The starting design is a 64-residue minibinder that sits against a histidine phosphatase family protein from Polymorphobacter, using mainly its third helix and the loops on either side. Every structure and binding outcome here is a computational estimate, and none has been measured.

The target sequence is: MRVRRVVLVRHTEVARAWRGRCYGRSDVGLSRAGTRAARDLVDQWTGPVDAIVHSGSRRAAILAGWLGARLGIAPVIDFDWRERDFGAWEGLSWTAIWRATGPAMDGMLTAPDTFRPGGGETTRNLVDRAARAWVRLPDGDRVVVVAHGGPIAAVRLIQERAAIGEIAAFIPAPGSITDLCRDTRAVVD

The starting design is: MLSEEVKKALEKFAENNKKNGITLENLEKFAEKLQKKFGEKFSPALLAYYFQQDYGSPIEFIKK

On the binder's third helix, A45, L46 and Y49 lie against a largely hydrophobic target patch of W94, W98, M105, M108 and L109. Further along, the binder's Q52 and Q53 hydrogen-bond near the target's R10 and R21. In the preceding loop, binder S43 hydrogen-bonds to target D106, and binder E40 forms a salt bridge with target R99. Edits are always to the binder, and each mutant is made from, and compared with, the working design, the best one so far.

We begin with A45V/Q52R/F61Y. A45 touches the target's M105, D106 and L109, Q52 meets its R10 and I171, and F61 rests on its A168 and A169. The mutant is predicted to bind worse, and it has no reliable placement on the target. An arginine beside target R10 could be repelled, though the three edits cannot be separated.

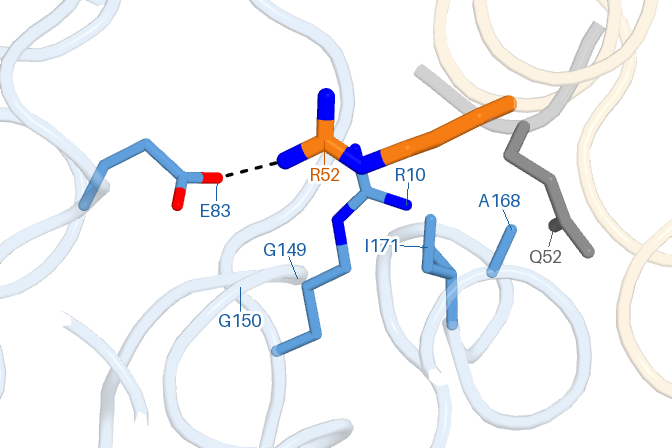
Q52R near target R10 and I171, with the old side chain gray, the new one orange and target residues blue. Here and below, any dashes link polar atoms that lie close in one sampled model; the text follows the consensus of the predictions, so the two can differ.

Next is F42V/D54E/Y55A. These residues only graze the target: F42 at W98, and D54 and Y55 around R19 and P174. This mutant underperforms in silico. Its position is uncertain, and such light contacts do not explain the loss, although removing two aromatic rings might unsettle the binder itself.

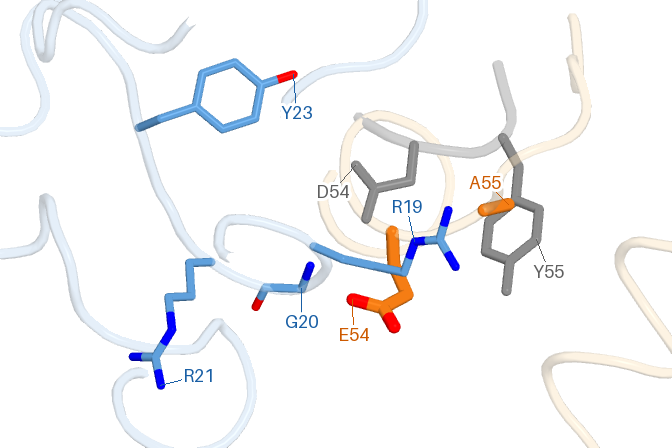
D54E and Y55A beside target R19, G20, R21 and Y23.

In M1Q/L46W/Y49D, M1 is at the fringe, near target T95 and R99. L46 lies against target W94, W98 and M105, and Y49 against W94, M108 and A168. The prediction is for worse binding, with no dependable pose. Aspartate in place of a ring probably brings charge onto a greasy surface, and tryptophan may be too bulky.

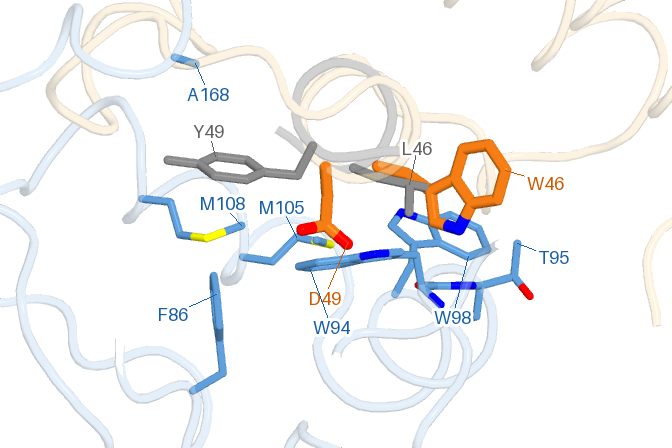
Y49D and L46W, laid onto the earlier design's pose, near target W94, W98, M105 and M108.

Now take D54N/P58A. D54 brushes the target's R19, G20 and P174, while P58 has no consistent partner. The pair is predicted to bind worse, again without a trustworthy placement. The contacts offer no explanation, but proline restricts the backbone and may help shape this loop.

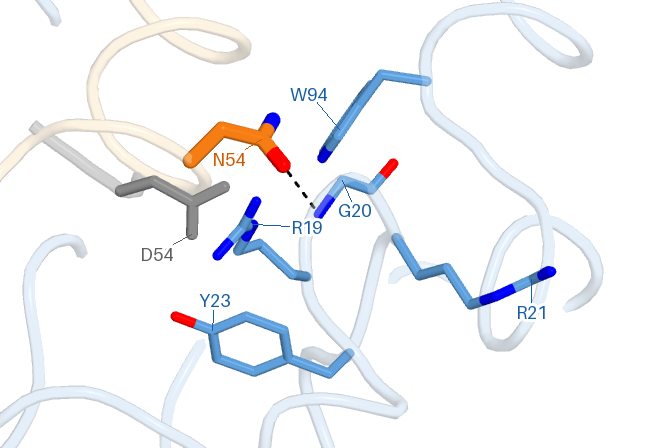
D54N near target R19, G20 and R21.

L46F/Q53A/D54N combines that asparagine with two other edits. L46 sits on the target's tryptophan patch, and Q53 hydrogen-bonds with target R10, R21 and W94 while touching Y23. This mutant is predicted to bind far better, and it becomes the working design.

The binder shifts. F46 covers target W94, W98 and M105 and adds T95. A53 nestles against target G20 and W94, with a backbone-to-backbone hydrogen bond to G20, and the backbone of N54 bonds to target R19. Binder L24 now reaches target A169, while Q52 gives up its bond to R10. Plausibly the ring fills the patch better and the small alanine lets the helix approach the target's loop, but the credit belongs to the set.

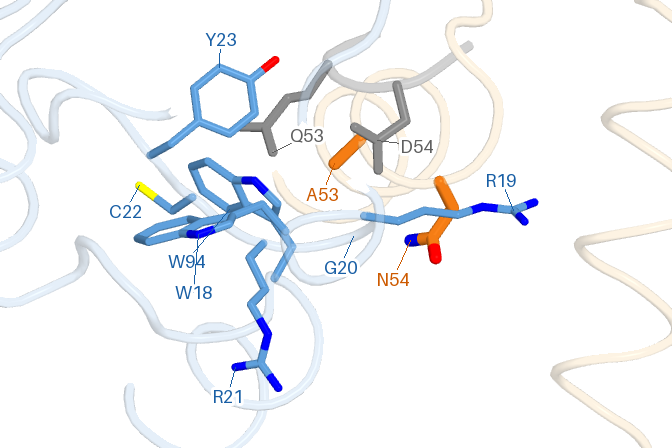
Q53A and D54N beside target R19, G20, R21 and W94.

From here we try L24F/Y49N/A53T. L24 touches target A169, Y49 now spans target W94, M108 and I171, and A53 lies against target G20 and W94. The mutant underperforms the working design in silico. T53 keeps the alanine's contacts, but N49 retains only W94, and F24 merely skims target L109. Lost hydrophobic coverage is a likely cause.

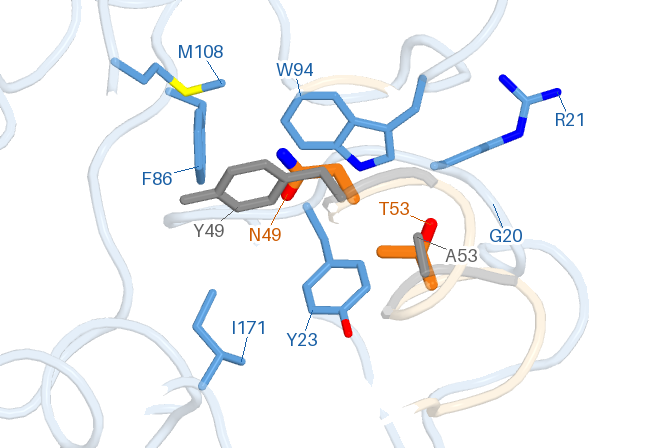
A53T and Y49N with target G20, W94, M108 and I171.

F46V/Y49I replaces the two rings that flank target W94, one reaching to W98 and M105, the other to M108 and I171. Binding is predicted to be far worse, and no convincing pose emerges. Both replacements are hydrophobic, so the patch seems to need the reach and flat face of a ring as well.

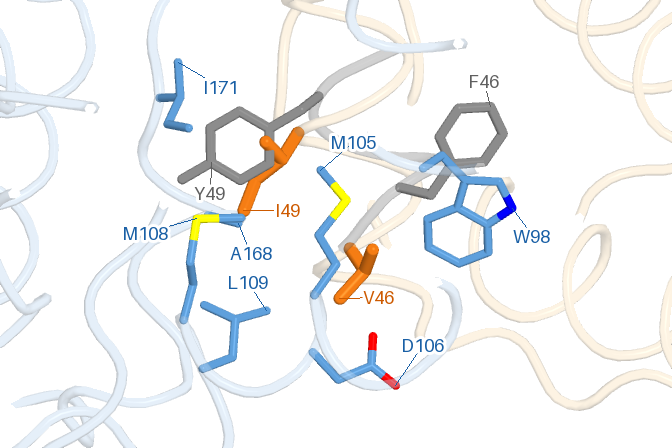
Y49I and F46V near target W98, M105, M108 and I171.

E40F/K63R edits two salt bridges. E40 pairs with target R99 and hydrogen-bonds to W98, while K63 pairs with target E160. In silico, this mutant underperforms by a wide margin. F40 touches W98 but cannot pair with R99. R63 turns to target E166 and F170, and binder P58 and I59 lose contacts nearby. Either the missing acid or the rearranged tail could be responsible.

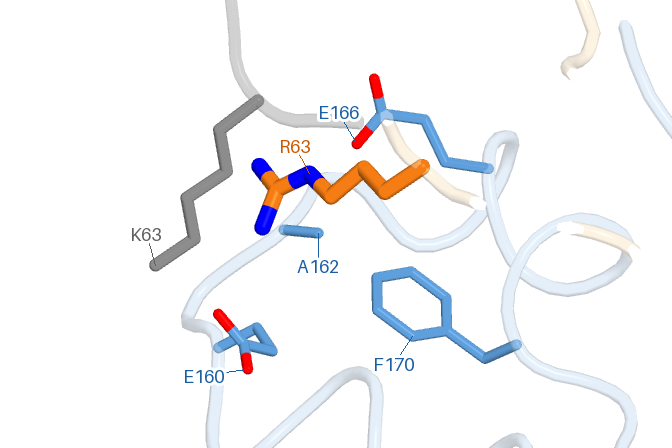
K63R, with the old binder laid onto the new pose, near target E160, E166 and F170.

With L24Q/E40K/Y49H, we revisit L24 on target A169, E40 opposite target R99, and Y49 across target W94, M108 and I171. The result is worse predicted binding. Q24 lets go, K40 only brushes W98, and H49 holds W94 alone. Lysine cannot replace the salt bridge, and histidine, like asparagine, is probably too short and polar at position 49.

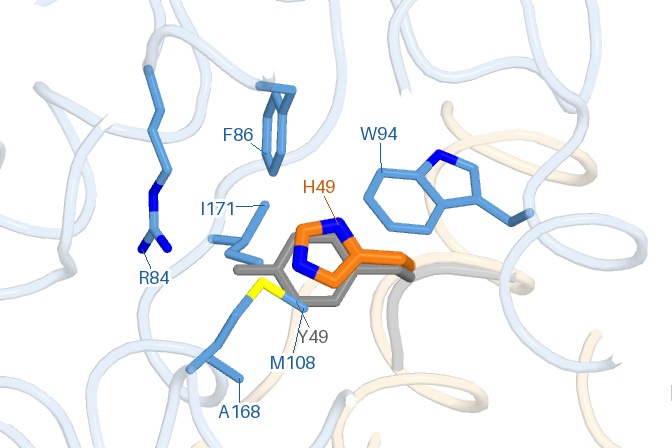
Y49H among target W94, M108 and I171.

In F46I/N54L/G56N, F46 sits on the tryptophan patch, N54 bonds through its backbone to target R19, and G56 passes lightly by target A173 and P174. The mutant is predicted to bind far worse and cannot be placed reliably. That fits a preference for a ring at 46, though replacing glycine could also strain the turn after the helix.

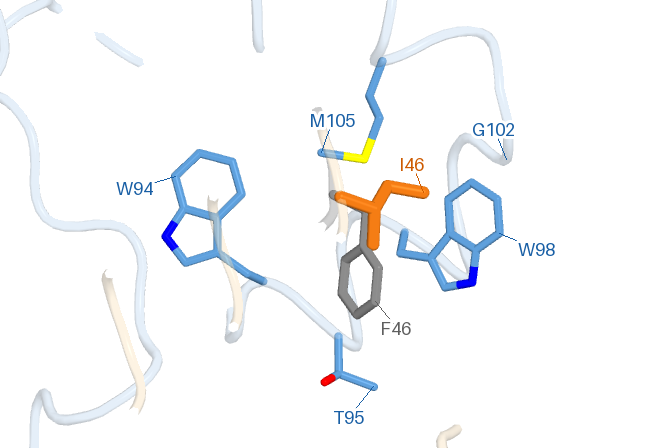
F46I, laid onto the earlier design's pose, near target W94, T95, W98 and M105.

L2G/A53T/P58V alters L2 on target T95, A53 against target G20 and W94, and P58, which in the working design rests on target P172 and A173. It underperforms heavily in silico. T53 again preserves the local contacts, whereas G2 and V58 disengage, and binder M1, I59 and F61 each lose a contact. The damage seems to lie at the two ends of the binder.

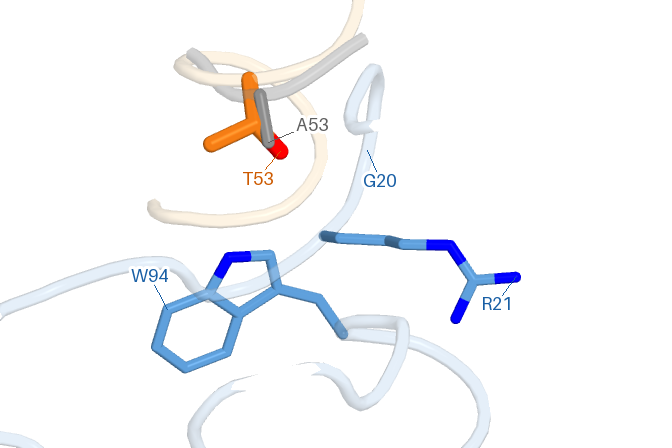
A53T beside target G20, R21 and W94.

Consider F42L/I59H/K63V. F42 lies on target W98, I59 on target A168 and A169, and K63 pairs with target E160. Predicted binding is far worse, and the binder adopts a different pose. L42 just grazes target D106, and neither H59 nor V63 finds a steady partner. Histidine may suit the alanine surface poorly, but so broad a change is hard to assign to one edit.

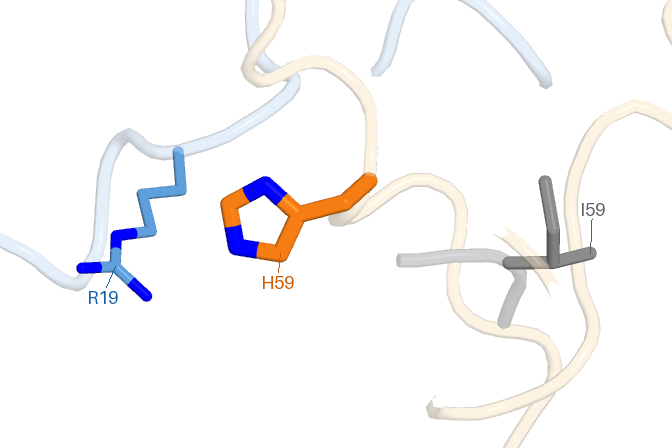
I59H, with the old binder laid onto the new pose, and target R19.

L2I/A45G changes L2, on target T95, and A45, which touches target M105, D106 and L109. This mutant is predicted to bind far worse. I2 still meets T95, but G45 hardly reaches the target, and binder E40 loses its bonds to W98 and R99. Glycine is the likelier culprit, since it removes a packing methyl group and tends to weaken helices.

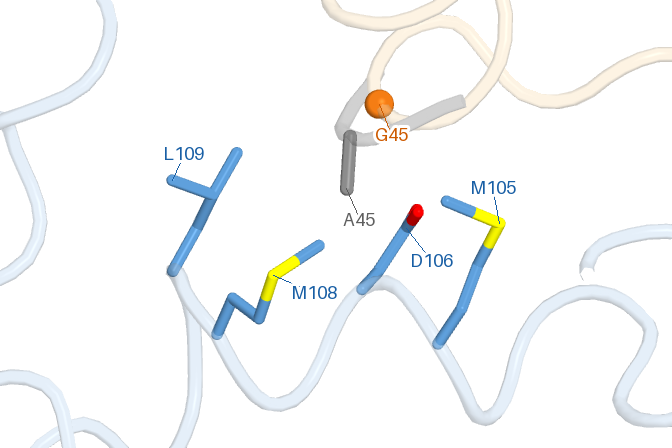
A45G facing target M105, D106 and L109.

S43T/A45V edits that same alanine along with S43, which touches target W98 and hydrogen-bonds to D106. The mutant outperforms the working design in silico and takes its place. T43 keeps both interactions and adds packing against target P103 and D106. V45 rests on D106 and L109, though without the alanine's M105 contact or backbone bond, and binder I59 gains a backbone bond with target I171. Slightly fuller side chains probably fit this edge more snugly. Valine also appeared in our first mutant, so that loss may have come from its companions or the earlier pose.

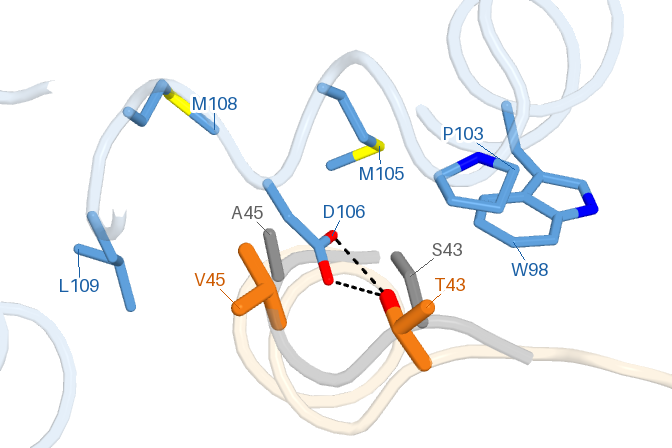
A45V and S43T near target W98, P103, D106 and L109.

We turn to F42V/Q52N, where F42 touches target W98 and Q52 touches target I171. Predicted binding is about the same, so neither edit is kept. V42 still reaches W98. N52 holds I171 and adds hydrogen bonds to target R10 and the backbone of P172, while binder A53 loses contact with W94. Gains and losses may be cancelling.

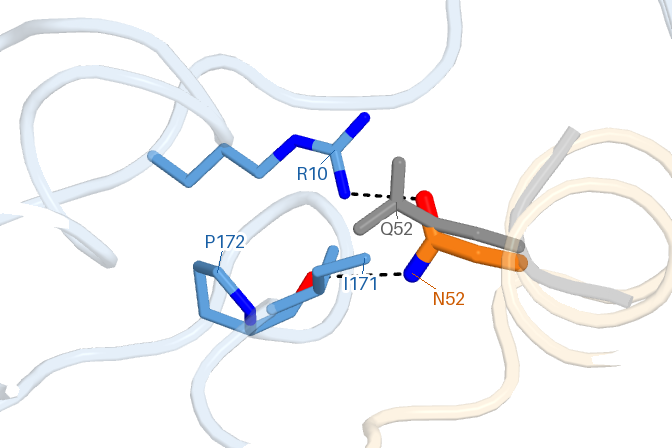
Q52N with target R10, I171 and P172.

F46Y/K63E changes the ring on the tryptophan patch and the lysine paired with target E160. In silico, the mutant performs much like the working design, which stays. Y46 keeps all the phenylalanine's contacts and hydrogen-bonds to target T95, while E63 puts like charges together at E160. Either the effects offset each other, or the hydroxyl and this salt bridge both matter little.

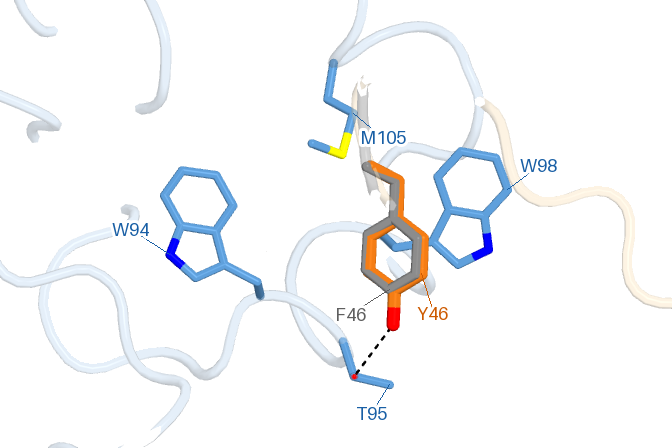
F46Y against target W94, T95, W98 and M105.

Q35E/Q52N pairs the edit beside target I171 with one in the binder's second helix, where Q35 has no regular target contact. This mutant is predicted to bind better and becomes the working design. N52 again bonds to target R10 and P172, and binder I59 gains packing on I171, while E35 stays clear of the target. The shorter amide seems well placed for those bonds. The contrast with F42V/Q52N could reflect keeping F42, or an indirect effect of E35.

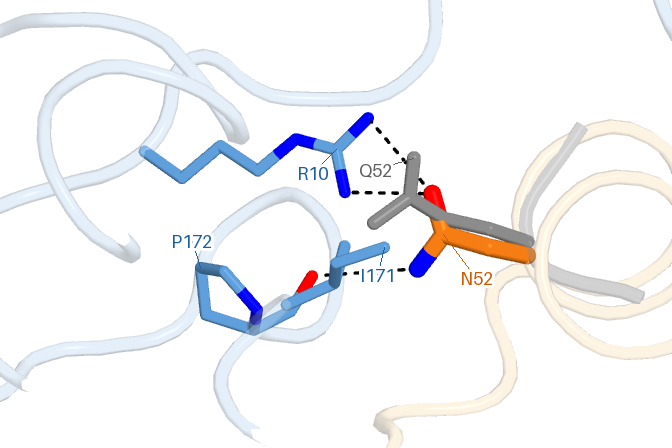
Q52N between target R10, I171 and P172.

In M1Y/L2Q/T43D, the backbone of M1 bonds to target R99, L2 touches target T95, and T43 hydrogen-bonds to target D106. The mutant is predicted to bind far worse. Y1 and Q2 come away, D43 faces the like charge of D106, and binder E40 and F42 lose their hold on W98 and R99. Repulsion probably helps pry this loop off, compounded by the detached N-terminus.

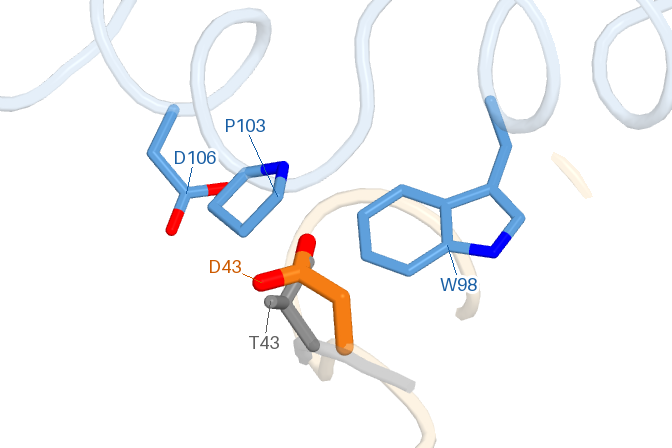
T43D near target W98, P103 and D106.

The best design overall therefore carries Q35E/S43T/A45V/L46F/Q52N/Q53A/D54N. It is predicted to bind far better than the start, with a confidently modelled interface.

Its sequence is: MLSEEVKKALEKFAENNKKNGITLENLEKFAEKLEKKFGEKFTPVFLAYYFNANYGSPIEFIKK

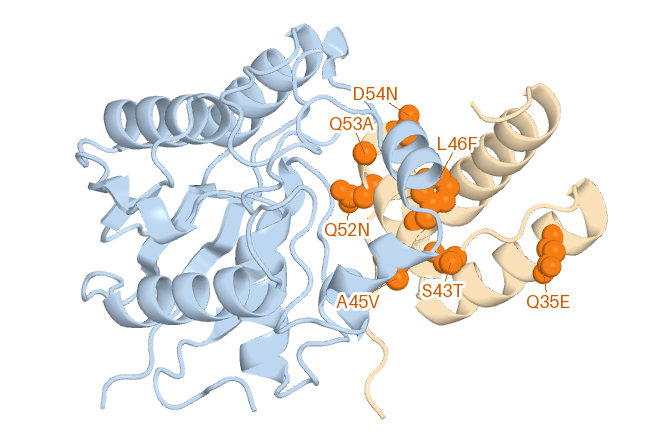
The final complex, with the target pale blue, the binder pale orange and side chains that differ from the start as orange spheres.

So what does this target want? Bearing in mind that the edits came in groups, the predictions favor an aromatic core: phenylalanine or tyrosine at binder position 46 and tyrosine at 49, covering target W94, W98, M105 and M108. Beside it, they favor threonine at 43 to bond with target D106, valine at 45 against L109, and glutamate at 40 opposite R99. At the helix's far end, they favor asparagine at 52 for target R10 and P172, alanine at 53 against G20, and asparagine at 54 near R19. Binder L2 on target T95, and P58, I59 and F61 along the target's A168 to A173, complete the interface.

The predictions argue against shrinking either ring, placing a polar residue at 49 or glycine at 45, setting an acid against target D106, and giving up the glutamate at 40 or the proline at 58.